The target is heat-shock protein HslJ from Psychromonas: MKLAPLVVLSLSTLLFACSNESNVNTETTMQVVELQDLQKEWQLVSIDNSDITVPSSLSVDDQTKANGNLACNNFFGNLELQENKLRIDKMGSTRKMCEPEVNSVEMTVSSTLSTWSDVKIIDQTLTLTGEKHTLVYSIK

The starting binder is a nanobody: QVQLVESGGGLVQAGGSLRLSCAASGFTISDTFVYWYRQAPGKEREWVAAILWDKDYTEYADSVKGRFTISRDNAKNTVYLQMNSLKPEDTAVYYCYVSVDGEYWGQGTQVTVSA

The site spans target strands around K65 and N74 to F76, and loop residues including G92 to K96. Initially, binder F33 in CDR1 lies against target F76, G92 and S93, while binder Y35 hydrogen-bonds to target R95 and the S93 backbone. The binder's framework W47 rests on target T94 to K96, and its CDR2 residues L52, Y57 and E59 together cover target F76 and T94.

Numbering is sequential along each chain, not by an antibody scheme, and all substitutions are in the binder. Every structure and outcome here is computed rather than measured.

Does F to T at position 33 leave affinity intact?

Prediction: No, affinity drops. The mutant has no reliable pose. Small, polar threonine probably cannot replace the ring's packing against target F76, G92 and S93. F33 stays.

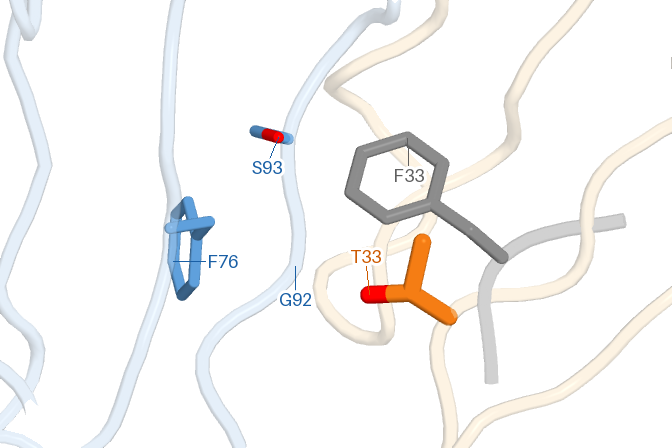
F to T at position 33 (old side chain gray, new orange), with target F76, G92 and S93 in blue. The close-ups each come from a single predicted structure, whose polar contacts are dashed; the text goes by what most predictions agree on, which may be fewer bonds.

What happens to binding with Y to H at position 35, D to Y at 54 and E to D at 103?

Prediction: Improvement. Binder H35 only grazes target S93 and R95, losing tyrosine's hydrogen bonds. However, Y54 packs against target K65, where aspartate had no lasting contact, and binder K55 now meets target F76. Position 103 remains unengaged. The added packing may outweigh the lost bonds, though no substitution is isolated. All three carry forward.

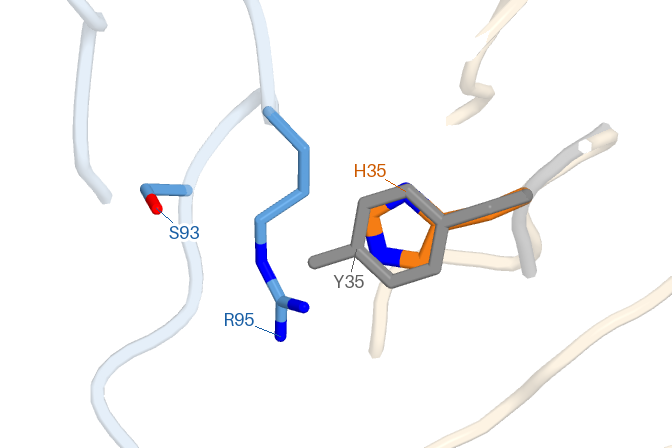
Y to H at position 35, with target S93 and R95.

How would you describe the impact of F to L at position 33, H to Y at 35 and Y to V at 57?

Prediction: Strongly negative, most likely. No dependable pose emerges. The mutant removes both the F33 and Y57 rings from target F76, along with the group that hydrogen-bonds to target N74. Smaller aliphatic side chains may leave that surface poorly covered. None is kept.

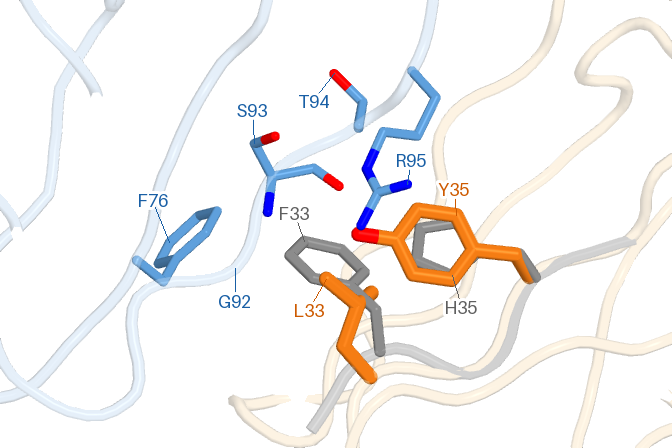
F to L at position 33 and H to Y at 35, overlaid on the earlier pose, with target F76 and G92 to R95.

Could you tell me whether F to S at position 33 improves affinity?

Prediction: No, affinity drops. Phenylalanine spans target F76 and G92 to T94, whereas serine just brushes G92. The binder shifts: its L52 reaches target S93, its W53 reaches target G77 and the K90 backbone, and its K55 leaves target F76. The new contacts apparently cannot make up for the ring, so F33 stays.

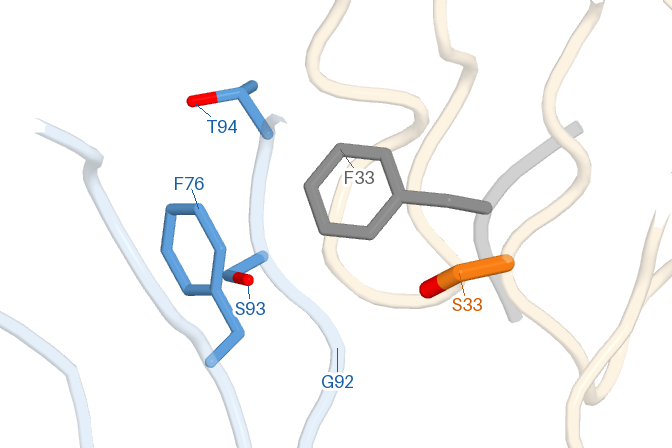
F to S at position 33, with target F76 and G92 to T94.

Does affinity survive H to Y at position 35, D to N at 56 and Y to I at 57?

Prediction: No, it drops sharply. The mutant cannot be placed reliably and is discarded. Binder D56 has no stable contact to lose, but isoleucine cannot reproduce Y57's hydrogen bond to target N74. That loss or the added bulk at 35 may contribute.

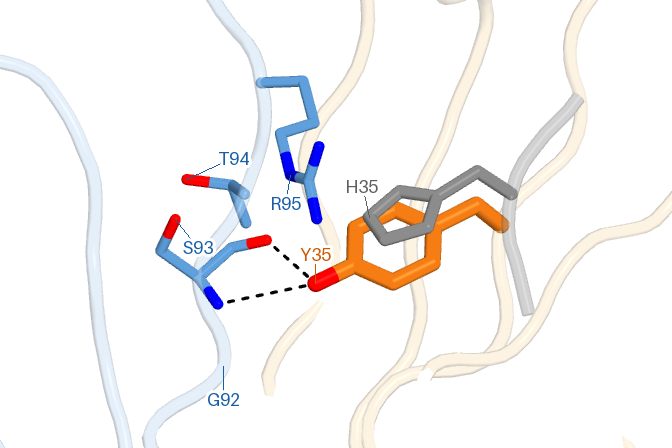
H to Y at position 35, with target G92 to R95.

What word sums up binding after F to Y at position 33, K to F at 55 and E to L at 59?

Prediction: Decline, and a large one. The pose is uncertain. Leucine cannot keep binder E59's salt bridge to target K96, and a hydroxyl at 33 may crowd the target loop. The best design so far stands.

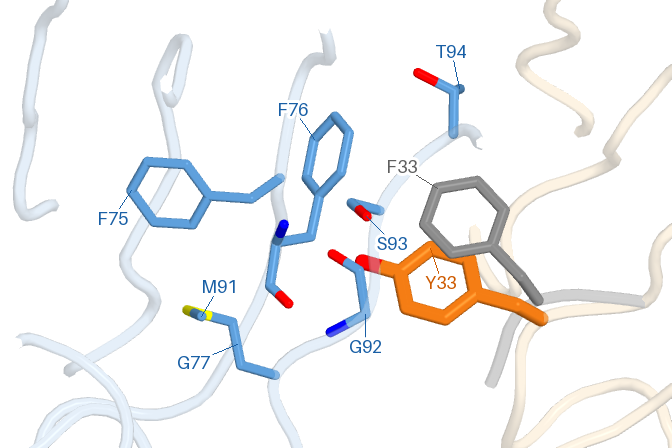
F to Y at position 33, overlaid on the earlier pose, with target F75 to G77 and M91 to T94.

What impact does K to L at position 55 have on binding?

Prediction: Positive, most likely. Both side chains lie against target F76. Leucine plausibly suits that aromatic ring better, offering a hydrophobic surface without a charge that needs water. L55 is kept.

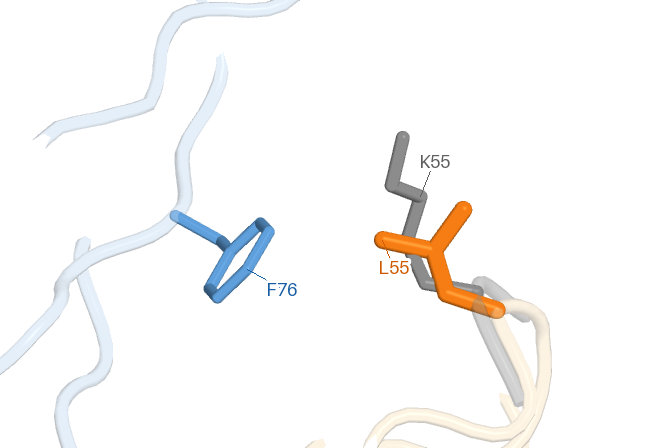
K to L at position 55, with target F76.

Would you tell me whether F to Q at position 33, L to R at 52 and Y to D at 97 improve affinity?

Prediction: No, affinity falls steeply. No convincing pose remains. Binder F33 and L52 both press on target F76, where polar replacements probably fit poorly, while binder Y97 only skims target R95. All three substitutions are dropped.

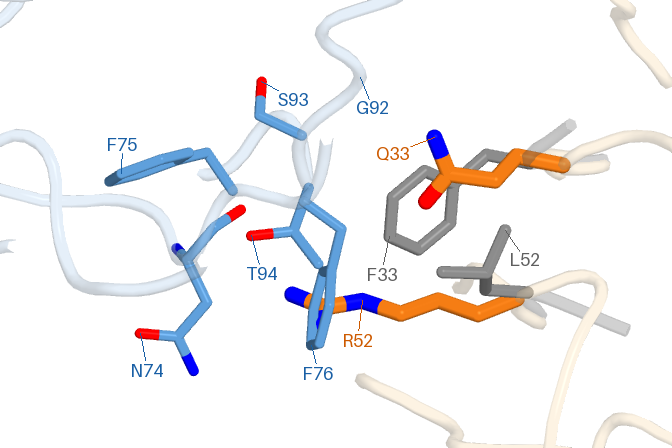
F to Q at position 33 and L to R at 52, overlaid on the earlier pose, with target N74 to F76 and G92 to T94.

Does L to F at position 55 leave affinity intact?

Prediction: Yes, affinity is about the same. The ring keeps contact with target F76 and adds N67. Binder Y37 and Y54 gain hydrogen bonds to target R95 and Q63, respectively. The contacts do not explain why these additions bring no clear benefit. L55 stays.

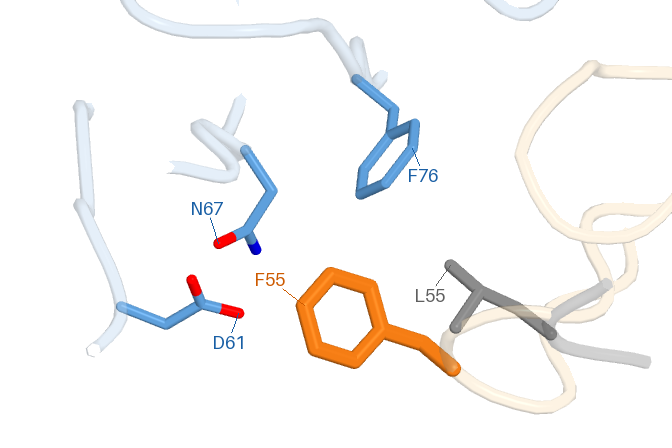
L to F at position 55, with target D61, N67 and F76.

What is the binding consequence of Y to Q at position 57?

Prediction: Improvement. Glutamine retains the hydrogen bond to target N74 and packs there instead of on F76. Binder D31 gains a salt bridge to target K65, binder F33 reaches target F75, and binder E59 hydrogen-bonds to target N74 while losing packing on K96. A slimmer, flexible amide may let its neighbors settle more closely. Q57 carries forward.

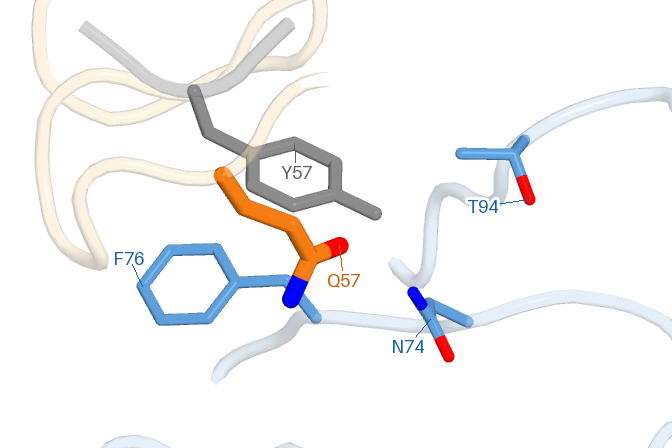
Y to Q at position 57, with target N74, F76 and T94.

How would you rate the effect of F to H at position 33, E to G at 59 and Y to R at 97?

Prediction: Very negative, most likely. The mutant lacks a trustworthy pose. Histidine makes a packing ring more polar, glycine removes the side chain engaging target N74, T94 and K96, and arginine may repel target R95. None is retained.

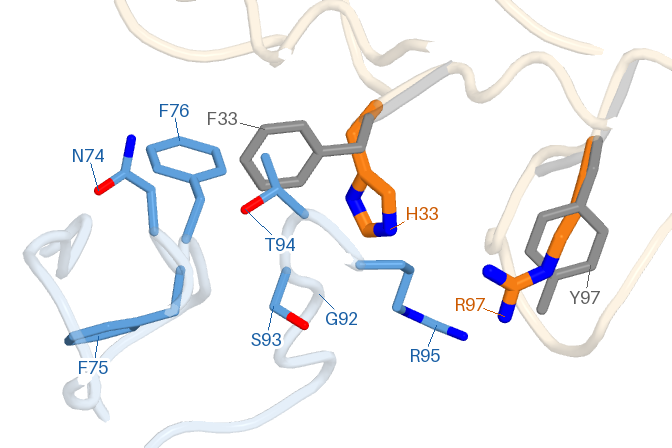
F to H at position 33 and Y to R at 97, overlaid on the earlier pose, with target N74 to F76 and G92 to R95.

May I ask whether D to E at position 31, F to H at 33 and L to R at 55 improve affinity?

Prediction: No, affinity drops greatly. The pose is unresolved. Glutamate could in principle still pair with target K65, so likelier causes are the more polar ring near target F75 and the charge near target F76. The best design so far is unchanged.

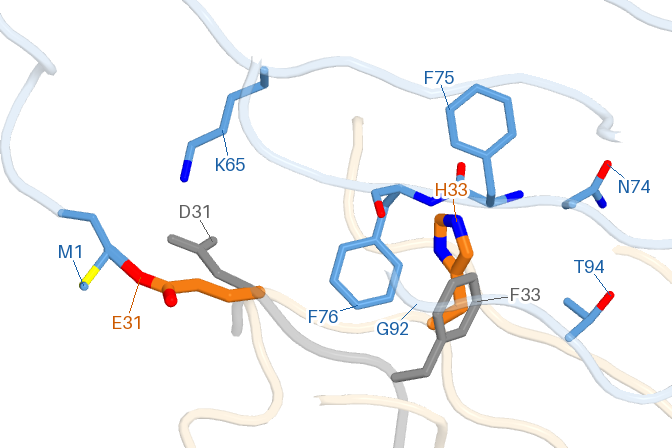
F to H at position 33 and D to E at 31, with target residues including K65 and N74 to F76.

Do T to V at position 32, D to N at 56 and S to E at 99 leave affinity unchanged?

Prediction: No, affinity actually increases. Binder E99 in CDR3 forms a salt bridge with target R95, where serine had no consistent contact. Positions 32 and 56 have no steady partner before or after. The charge pair is the likeliest explanation, though it is not tested alone. All three are kept.

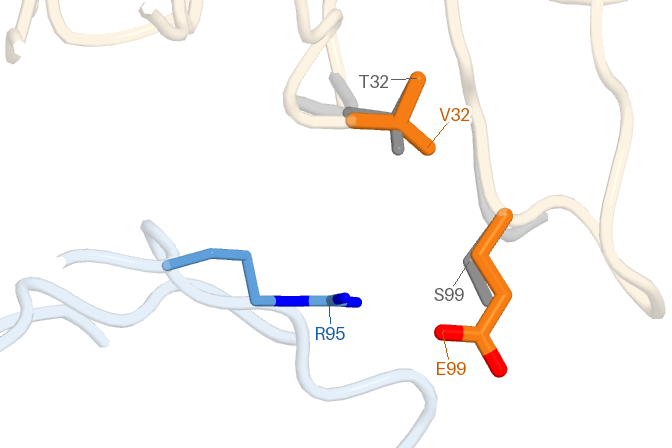
S to E at position 99 and T to V at 32, with target R95.

Which word describes binding after F to R at position 33, Y to F at 54 and Y to G at 97?

Prediction: Decline, a severe one. No pose is well supported. Arginine puts charge where a ring meets target F75 and F76, F54 lacks the hydroxyl for bonding to target D61 and Q63, and glycine gives up a faint contact with target R95. Any could contribute, and the mutant is set aside.

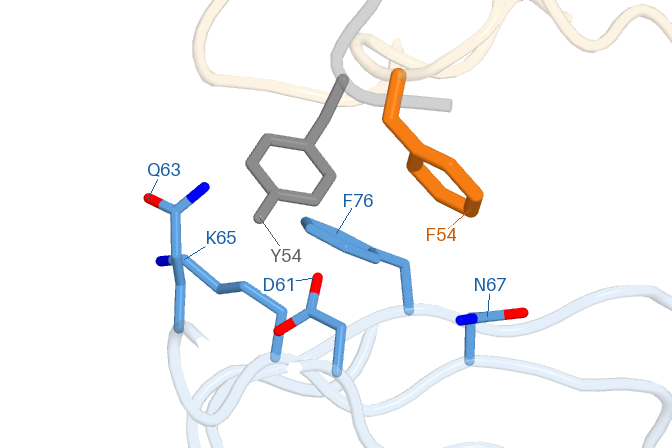
Y to F at position 54, overlaid on the earlier pose, with target D61, Q63, K65, N67 and F76.

How would you describe the impact of H to S at position 35?

Prediction: Strongly negative, most likely. The mutant finds no reliable pose. Histidine's light contacts with target S93 to R95 do not explain so large a loss; perhaps its ring supports neighboring binder residues. H35 stays.

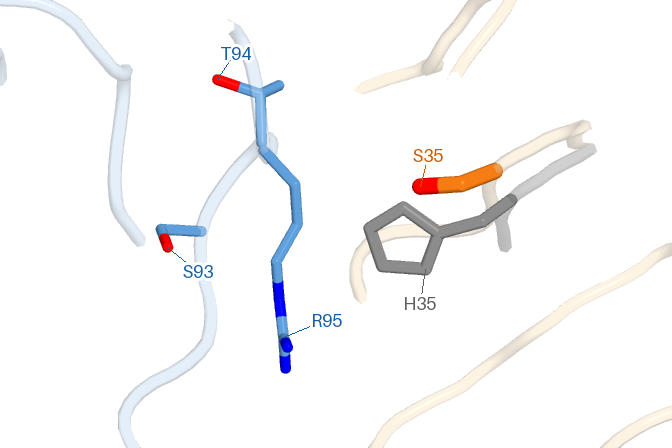
H to S at position 35, with target S93, T94 and R95.

The best design overall, predicted to bind far better than the start and with a confidently modelled interface, is: QVQLVESGGGLVQAGGSLRLSCAASGFTISDVFVHWYRQAPGKEREWVAAILWYLNQTEYADSVKGRFTISRDNAKNTVYLQMNSLKPEDTAVYYCYVEVDGDYWGQGTQVTVSA

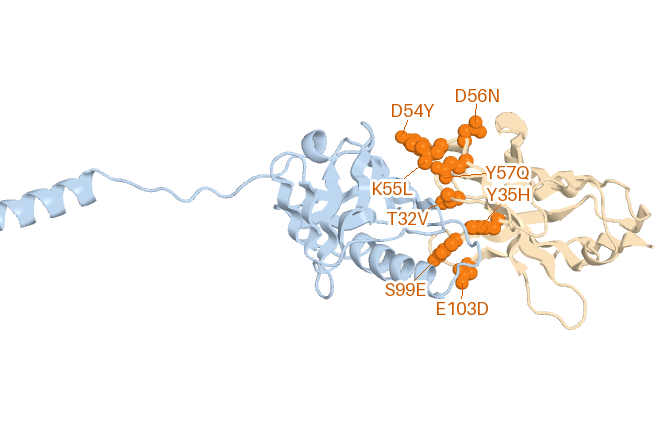
The final complex, with the target pale blue, the binder pale orange and substituted side chains as orange spheres.

This design carries V32, H35, Y54, L55, N56, Q57, E99 and D103. The predictions favor a hydrophobic center around target F76: phenylalanine at binder position 33, leucine at 52, and leucine or phenylalanine at 55. Beside it, binder W47 covers target T94 to K96.

Around that center, they favor hydrogen-bonding side chains: binder Y54 for target D61 and Q63, binder Q57 and E59 for target N74, and binder Y37 for target R95. The binder's acidic D31, E59, E99 and D101 pair with target K65, K96, R95 and K90, respectively, though their separate contributions are untested.

The clearest things to avoid are small polar residues at binder position 33 and serine at 35, despite that position's sparse contacts. The predictions also disfavor positive charge beside target F76 and, on evidence from combined substitutions only, removing binder E59.